# Shaping an antibody interface on a bacterial RNA-binding protein

The target, a bacterial RNA-binding protein or one domain of it: MQYTKTSENPIVITIKKMPISLGQFLKFADLVQDGVEAKIVILQGEVKVNDSIETRRGRKLYPKDTVVFRDKTMLLVTGTCP

The starting binder, an antibody Fv: VH: QVQLKESGPGLVAPSQSLSITCTVSGFSLTNAVINWVRQPPGKGLEWLGMILDDDTTFYNSALKSRLSISKDNSKSQVFLKMNSLHTDDTARYYCARLFIMATDYWGQGTTLTVSS VL: DIQMTQSPASLSASVGETVTITCRASGNINNRLAWYQQKQGKSPQLLVYYASSLADGVPSRFSGSGSGTQYSLKINSLQPEDFGSYYCQHHYPRLYTFGGGTKLEIK

This is the structural model for those sequences.
């Protein structure tokens, strides 16, 4: 499988409540249409967390974790940006 | 080498039930998603349903009442069962692996004819 | 449910020509669209996933494009081996819907 990387700087995603599961994060960030899509893309190794392929939909994400999916690199932070 | 191979009865009478076996190799069913698709003679493709790694199933809503998909991970086999066959169920039946949200490997298909 | 309308239903073209096949969804499918080629008597083969990503081993003369509800498959410089049927598919985990197909005949 091939992915094209098109972003060189991470997209900062603000999460009010952490930890958040990887599957919940993909839905929250509007990267997948529902929980079944989240499960399939994670199972099939399309998602990296902190530079490693993650296949567990329930993987907990914390502040400063990075998530890579397709051409997006996302950095998770706590709180609400004004 | 990823491979899928369908095996079925070939000819079945109306009102009977269909059972087709898909045998896979080159990958494990414990972390795979398998689709079933059929194609009536001279017509287009119709998605029937799928089975996920954890045995969760989804079906084409028009056929849901007649379909059942199951698998045996230890035998590398996926099963399609369809009740109450009609002549309109005559088609070539495929099992195929879902990867990257699309179907990347298809079996050769097996023909089912529903006739008296 | 999302319905996929594929056009044209059939198409004749000469070797070396460029052709375009289109697929329209009844609602926004957010690039969850695949294209398949089926040569006569053979199983379908994946050409494009996620609207525009080529599957491994697919020649670069194939390209997918589109967004929202409108998607296209373009074949540049047709080759004799490109004849057959082409199908679009909305690839969503709980419901998959194929377009009606396009039969490409090469003169």
């Amino acid at each position: 499988m091939q992915y094209t990387k098109t972003s060189e700087n991470p997209i900062v995603i603000t999460i009010k409540k952490m930890p958040i599961s990887l599957g919940q994060f993909l839905k929250f960030a509007d990267l997948v249409q529902d929980g079944v899509e989240a499960k399939i893309v994670i199972l099939q190794g399309e998602v990296k967390v902190n530079d490693s392929i993650e296949t567990r939909r329930g993987r907990k994400l914390y502040p400063k974790d990075t998530v890579v999916f397709r051409d997006k690199t996302m950095l998770l932070v706590t709180g609400t940006c004004p | 080498q990823v491979q899928l191979k369908e095996s079925g009865p070939g000819l079945v009478a109306p009102s009977q039930s269909l059972s087709i076996t898909c045998t896979v190799s080159g990958f494990s069913l414990t972390n795979a998603v398998i689709n079933w698709v059929r194609q009536p003679p001279g017509k287009g493709l119709e998605w029937l349903g799928m089975i996920l790694d954890d045995d969760t199933t989804f079906y084409n809503s028009a056929l849901k009442s007649r379909l059942s998909i199951s698998k045996d991970n230890s035998k590398s086999q996926v099963f399609l069962k369809m009740n109450s066959l009609h002549t309109d169920d005559t088609a070539r039946y495929y099992c195929a692996r879902l990867f990257i949200m699309a179907t990347d490997y298809w079996g050769q298909g097996t023909t089912l004819t529903v006739s008296s | 449910d999302i319905q996929m309308t594929q056009s044209p239903a059939s198409l004749s073209a000469s070797v070396g020509e460029t052709v375009t096949i289109t697929c329209r969804a009844s609602g926004n499918i957010n690039n969850r669209l695949a294209w398949y080629q089926q040569k006569q008597g053979k199983s379908p083969q994946l050409l494009v996933y996620y609207a525009s990503s080529l599957a491994d081993g697919v020649p670069s003369r194939f390209s997918g494009s589109g967004s929202g509800t409108q998607y296209s498959l373009k074949i540049n410089s047709l080759q004799p081996e490109d004849f057959g049927s082409y199908y679009c598919q909305h690839h969503y985990p709980r419901l998959y819907t194929f377009g009606g197909g396009t039969k490409l005949e090469i003169k």

The site centres on a target helix carrying Val36, Glu37, Lys39, Ile40, Leu43 and Gln44, with loop residues such as Glu46, Ile53, Arg57 and Arg70 around it. Binder residues take H: or L: for the heavy or light chain, numbered sequentially along each, and target residues have no prefix. Every structure here is predicted, and every outcome is inferred from those structures without any measurement. Each round is compared with the working design, the best so far.

## Around the helix

If H:V33W/H:L52E/H:M101I went in, would the complex be more or less stable? H:Val33 grazes Ile40, Leu43 and Gln44, H:Leu52 rests on Lys39, and H:Met101 lies against Glu37, Ile40 and Val41. Less stable, by prediction. No reliable pose emerges, and the three mutations cannot be separated.

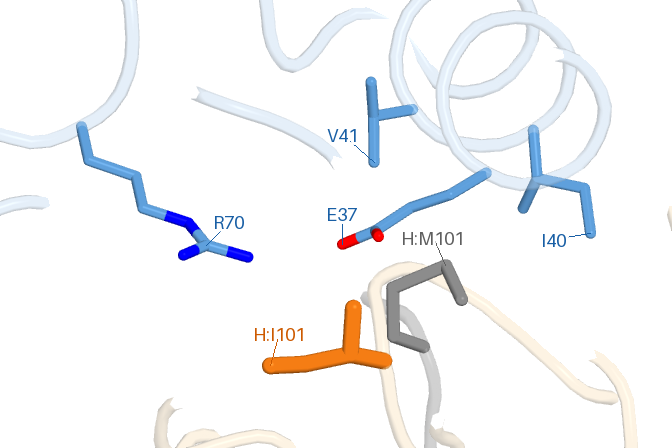
H:M101I near Glu37, Ile40 and Val41, with the old side chain gray, the new one orange and target residues blue. In every panel, a dashed line is a polar contact in that particular model; the discussion ignores those that don't recur across predictions.

Could H:L98Q/L:Y50F boost affinity? H:Leu98 contacts Ile40 and makes a backbone hydrogen bond to Gln44, while L:Tyr50 hydrogen-bonds to Glu46 and Arg70. No, binding is predicted to fall. The pose is uncertain, but either losing the tyrosine hydroxyl or putting a polar group beside Ile40 could be costly.

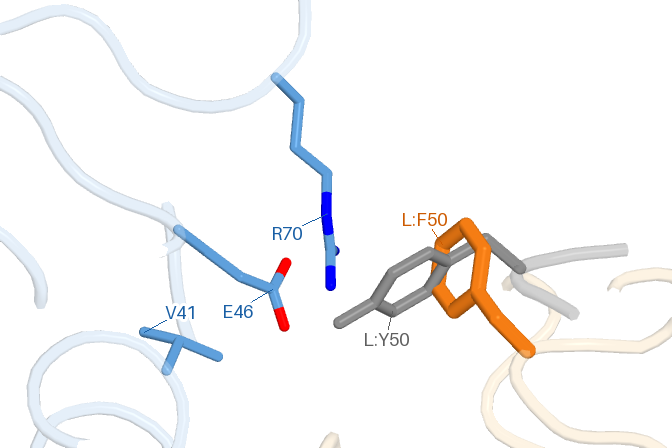
L:Y50F with Val41, Glu46 and Arg70.

Assume L:R94Y, replacing an arginine that forms a salt bridge with Asp34 and leans on Val36. Is binding predicted to drop? Yes, and no dependable pose remains. In this setting, tyrosine apparently does not make up for the lost charge pair.

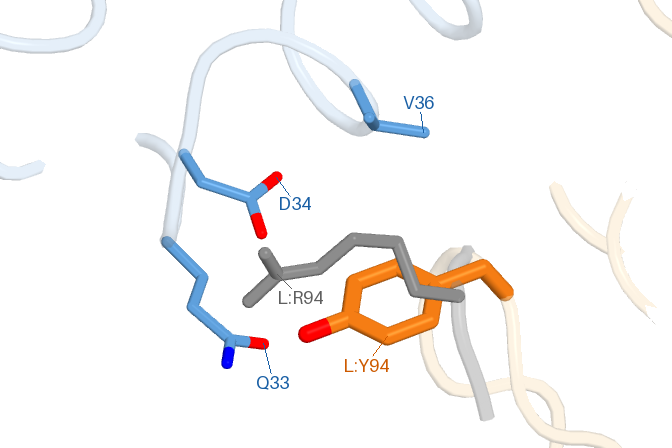
L:R94Y with Gln33, Asp34 and Val36.

## The third loops of both chains

H:Ala102 has no lasting target contact. Would H:A102M make the complex more or less stable? More stable, as modelled, and this becomes the working design. The longer, nonpolar side chain reaches Ile53 and the pose shifts. H:Val33 and H:Leu52 settle against Leu43, and H:Met101 trades Glu37 for Glu46, while H:Leu98 and H:Ile100 lose their backbone hydrogen bonds to Gln44. The added packing seems to outweigh those losses.

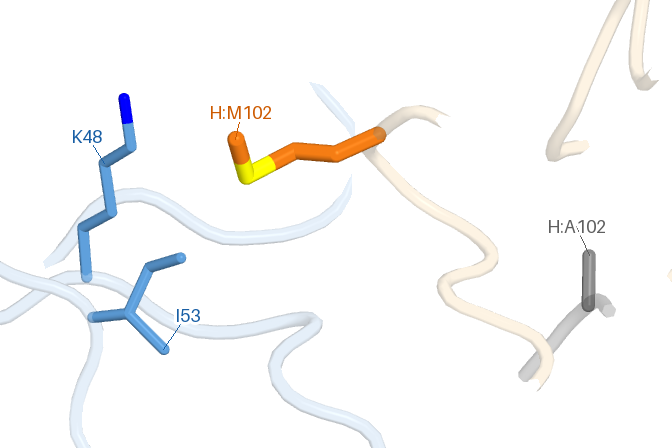
H:A102M with Lys48 and Ile53.

Could L:P93R strengthen binding, given that the proline now only brushes Gln33? No, predicted binding falls sharply and the pose is unresolved. So light a contact does not explain this, but proline's rigid ring may hold the loop in shape.

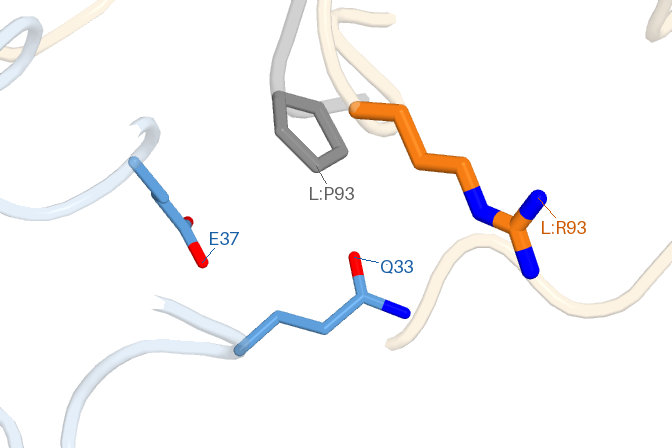
L:P93R with Gln33 and Glu37.

## The Ile40 and Leu43 patch

Suppose we make H:L52V/L:Y96Q. H:Leu52 spans Lys39, Ile40 and Leu43, and L:Tyr96 hydrogen-bonds to Gln44. Is binding predicted to drop? Yes, steeply, with no trustworthy pose. Both replacements are shorter and may fall short of their partners, though neither is tested alone.

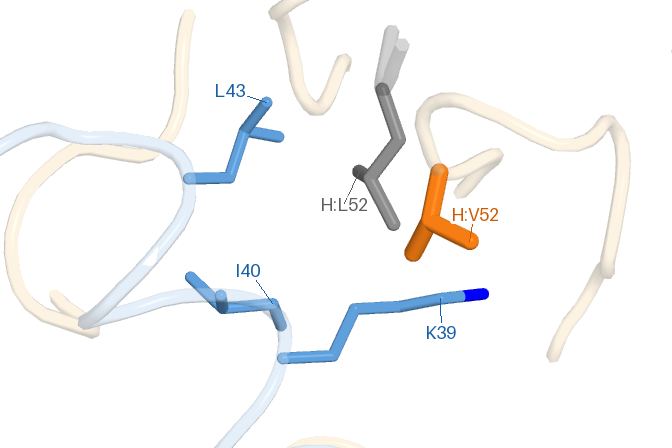
H:L52V with Lys39, Ile40 and Leu43.

H:Val33 sits against Leu43 and Gln44. Would H:V33I leave the complex more or less stable? About equally stable, by computation, so valine stays. Isoleucine covers Ile40 and Leu43, but H:Leu52 loses Leu43, which looks like an even trade.

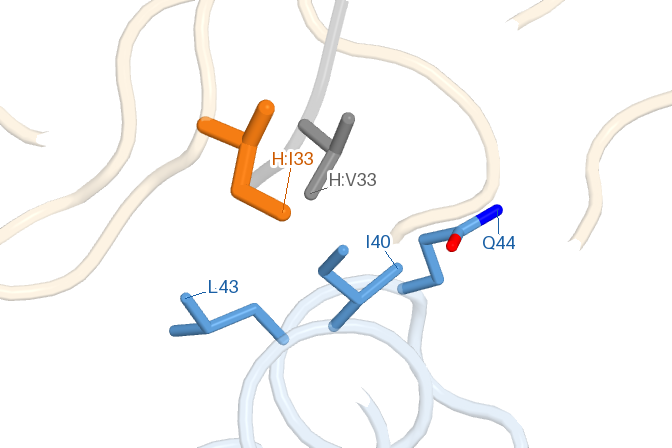
H:V33I with Ile40, Leu43 and Gln44.

Could H:L52N improve on the leucine lying across Lys39, Ile40 and Leu43? No, a large loss of binding is predicted, and the binder cannot be placed with confidence. Asparagine is close to leucine in size, so its polar amide is probably a poor match for this greasy surface.

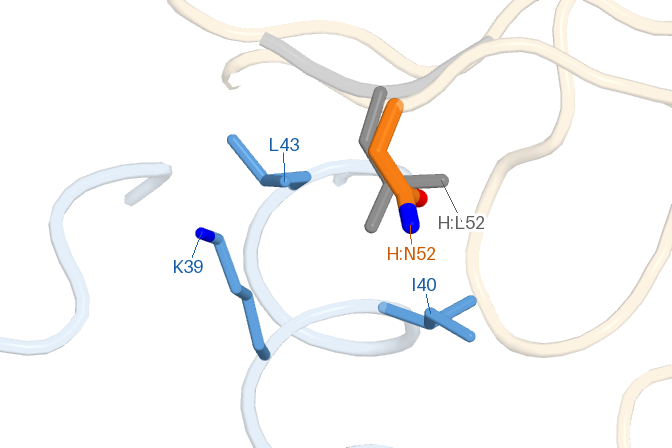
H:L52N with Lys39, Ile40 and Leu43.

## The acidic edge and Gln44

Assume L:L54E/L:P93R/L:R94Y. L:Leu54 makes no regular contact, L:Pro93 skims Gln33, and L:Arg94 holds Asp34 and Val36. Is binding predicted to drop? Yes, greatly, and no firm pose appears. L:P93R alone causes a large drop, so we learn little about its companions.

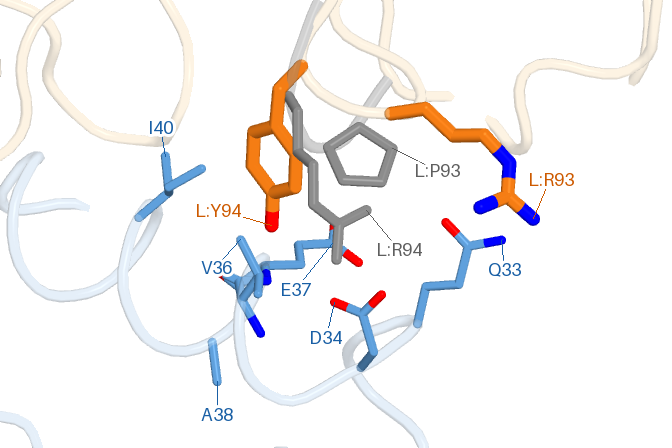
L:P93R/L:R94Y with Gln33, Asp34, Val36 and Glu37.

If L:R94E replaced that same arginine beside Asp34 and Val36, would the complex be more or less stable? Much less stable, the prediction says. There is no reliable pose to inspect, but reversing the charge would turn attraction to Asp34 into repulsion.

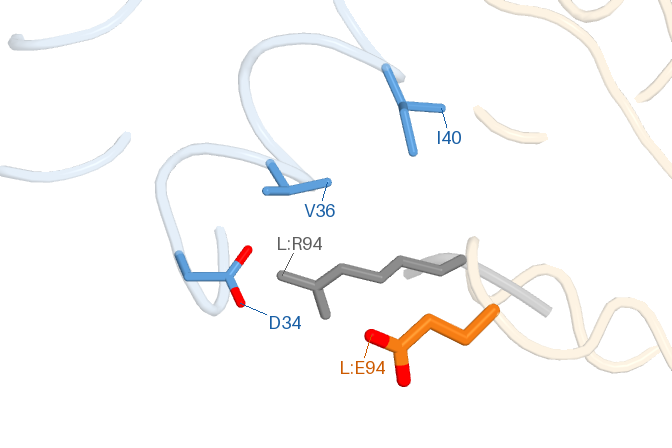
L:R94E with Asp34, Val36 and Ile40.

Could H:I100T boost binding where isoleucine rests on Glu46? No, the modelled binding weakens. Threonine keeps that contact, and both backbone hydrogen bonds to Gln44 return as the pose shifts. However, H:Val33 and H:Leu52 leave Leu43, and H:Met101 moves back to Glu37. Much of the rearrangement from H:A102M is undone, suggesting again that the packing is worth more.

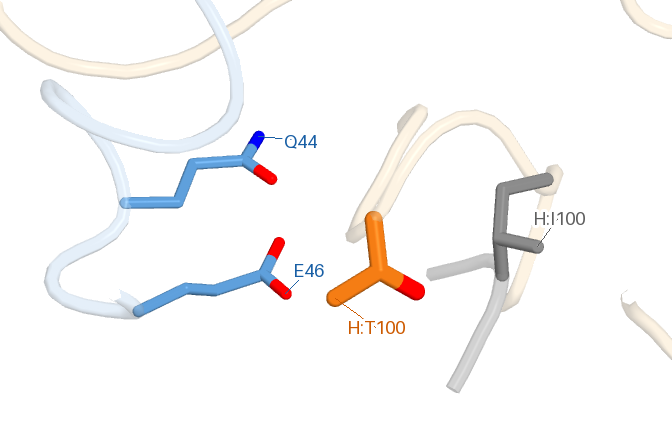
H:I100T with Gln44 and Glu46.

Now take L:R94Y/L:Y96R, replacing the arginine on Asp34 and Val36 and the tyrosine bonded to Gln44. Is binding predicted to drop? No, it is predicted to rise, and both mutations join the working design. In a shifted pose, L:Tyr94 lies on Glu37 and Ile40, L:Arg96 keeps a hydrogen bond to Gln44, and H:Phe58 gains Ile40. The Asp34 salt bridge goes, as does one between L:Arg32 and Glu37.

Better burial of Ile40 may pay for these losses, and the new arginine preserves the loop's positive charge. L:R94Y alone set back the starting design, so its effect seems to depend on context. L:Y96R is never tested separately.

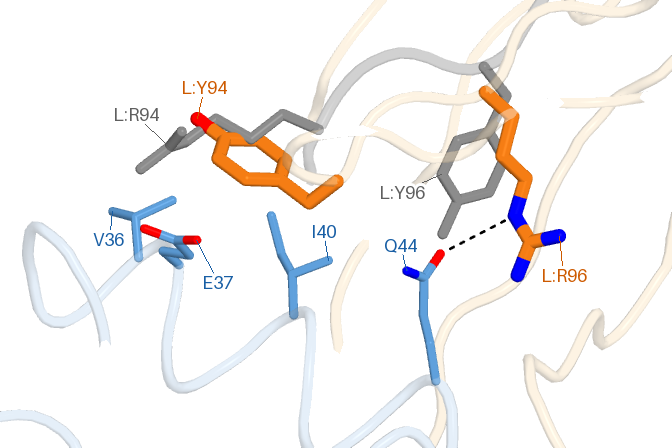
L:R94Y/L:Y96R with Val36, Glu37, Ile40 and Gln44.

## The arginines and Thr55

H:Asp53 touches Leu43 and pairs with Arg57, while L:Leu54 makes no steady contact. Would H:D53M/L:L54A make the complex more or less stable? Far less stable, as computed. Methionine keeps Leu43 but cannot form the salt bridge, and alanine gains no contact. The missing charge is the likelier cause, though an indirect effect of L:L54A remains possible.

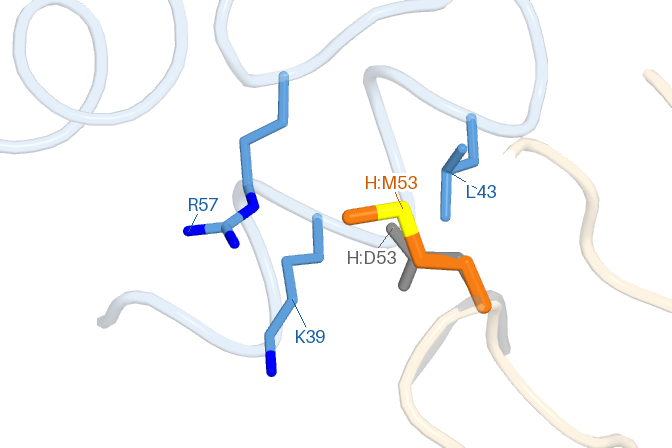
H:D53M with Lys39, Leu43 and Arg57.

Could H:F99T tighten binding, where phenylalanine lies against Gln44 and Thr55? No, binding is expected to weaken. Threonine loses Thr55 and only just reaches Gln44, so it is probably too small for the space.

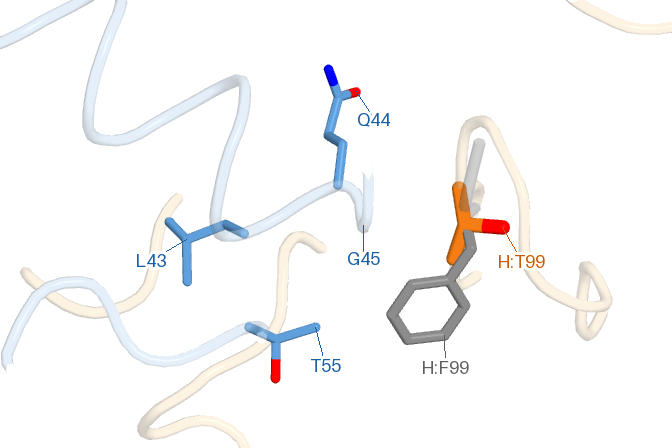
H:F99T with Leu43, Gln44, Gly45 and Thr55.

Assume H:N31S/L:R32D. H:Asn31 grazes Leu43, Thr55 and Arg56, and L:Arg32 presses against the similarly charged Arg70. Is binding predicted to drop? Yes. Aspartate does form a salt bridge with Arg70, but it also sits near Glu37 and Glu46, perhaps exchanging one repulsion for two. Serine retains only a faint touch on Leu43 and may share the blame.

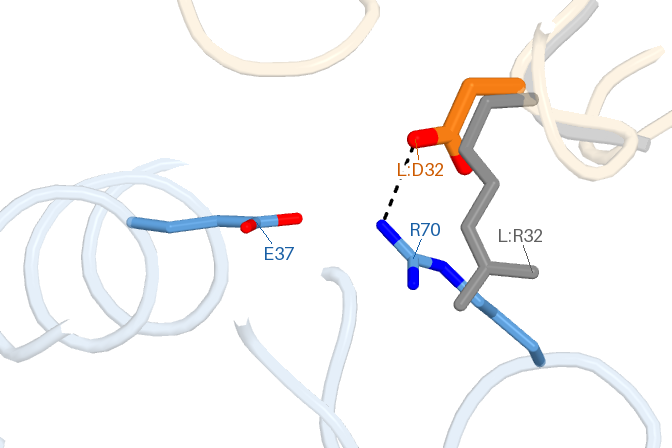
L:R32D with Glu37 and Arg70.

## The heavy-chain margins

H:Thr103 has no persistent contact with the target. Would H:T103P make the complex more or less stable? More stable, by prediction, and it is carried forward. Proline makes no steady contact either, so the interface offers no explanation. It may stiffen the loop that presents H:Met101 and H:Met102.

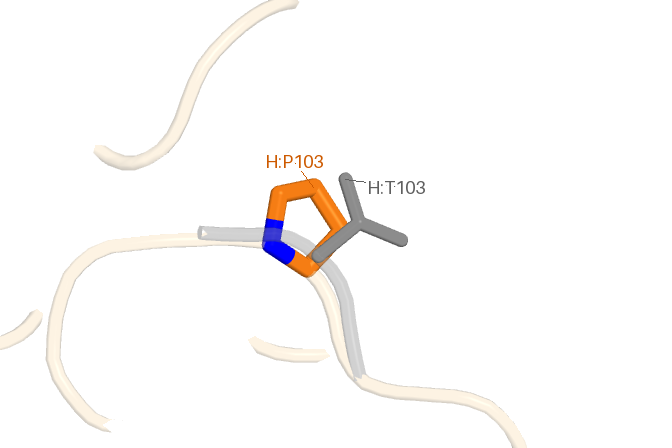
H:T103P, with no target residue close enough to draw.

Could H:T56I boost binding from another position without a steady contact? No, predicted binding stays about level, and threonine remains. Isoleucine merely brushes Lys39, probably too lightly to matter.

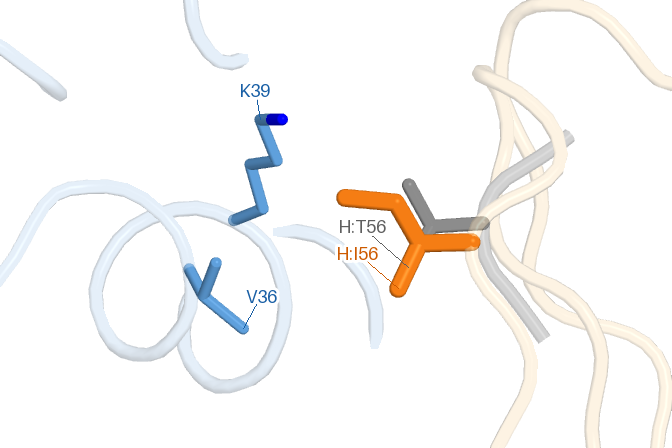
H:T56I with Val36 and Lys39.

Suppose we combine H:V33I/H:T56I/H:R97Q. H:Val33 rests on Leu43, H:Thr56 makes no lasting contact, and H:Arg97 skims Thr55. Is binding predicted to drop? No, it is predicted to rise, and all three are kept. H:Ile33 covers Ile40 and Leu43, H:Ile56 grazes Val36 and Lys39, and H:Gln97 has no steady contact. Nearby, H:Asn31 gains a hydrogen bond to the Thr55 backbone.

Removing a positive charge near Arg56 and Arg57 may help. Yet H:R97Q is never tested alone, and the two isoleucines, each neutral in an earlier round, could contribute here.

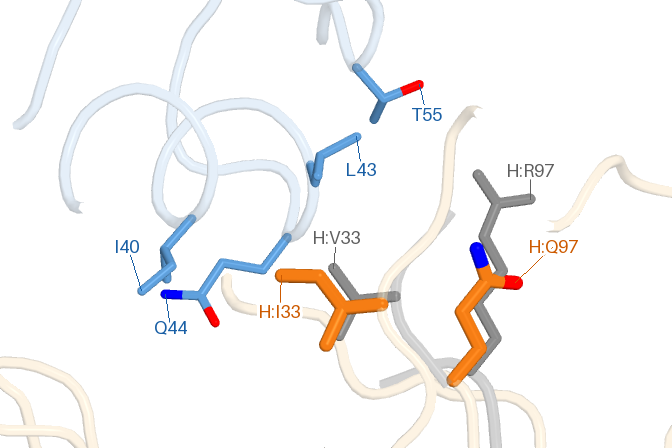
H:V33I/H:R97Q with Ile40, Leu43, Gln44 and Thr55.

## What the target asks of a binder

The best design carries H:V33I/H:T56I/H:R97Q/H:A102M/H:T103P and L:R94Y/L:Y96R. It is predicted to bind far better than the start, with a confidently modelled interface.

Its sequence: VH: QVQLKESGPGLVAPSQSLSITCTVSGFSLTNAIINWVRQPPGKGLEWLGMILDDDITFYNSALKSRLSISKDNSKSQVFLKMNSLHTDDTARYYCAQLFIMMPDYWGQGTTLTVSS VL: DIQMTQSPASLSASVGETVTITCRASGNINNRLAWYQQKQGKSPQLLVYYASSLADGVPSRFSGSGSGTQYSLKINSLQPEDFGSYYCQHHYPYLRTFGGGTKLEIK

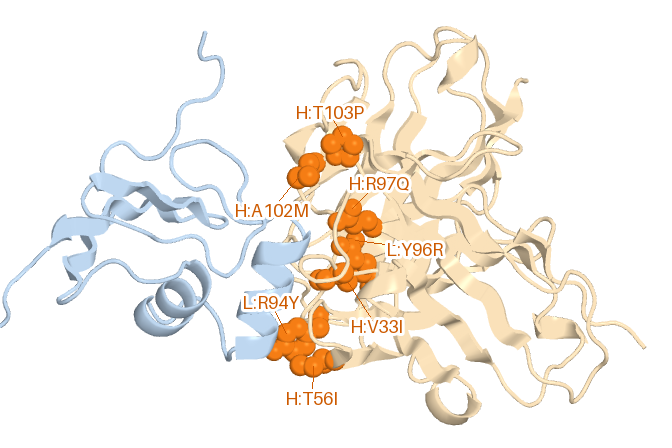
The whole final complex, with the target pale blue, the binder pale orange and the changed side chains as orange spheres.

The predictions favor nonpolar cover over Val36, Ile40 and Leu43, supplied by H:Ile33, H:Met50, H:Leu52, H:Phe58 and L:Tyr94, with that tyrosine accompanied by L:Arg96. They also favor sizeable hydrophobic side chains along the third heavy-chain loop: H:Phe99 on Gln44, H:Ile100 on Gln44 and Glu46, and H:Met101 and H:Met102 on Ile53, followed by proline at H:103.

Around that core, the favored design matches polar partners. H:Asp53 pairs with Arg57 and H:Asp54 with Lys39, while L:Tyr50 hydrogen-bonds to Glu46 and L:Arg96 to Gln44.

The predictions argue against a polar residue at H:52, threonine at H:99 or H:100, arginine in place of L:Pro93, and an acid at L:94. Less firmly, because they come with other mutations, they also discourage removing the charge at H:53 or placing an acid at L:32, where a salt bridge to Arg70 brings two glutamates along as neighbours.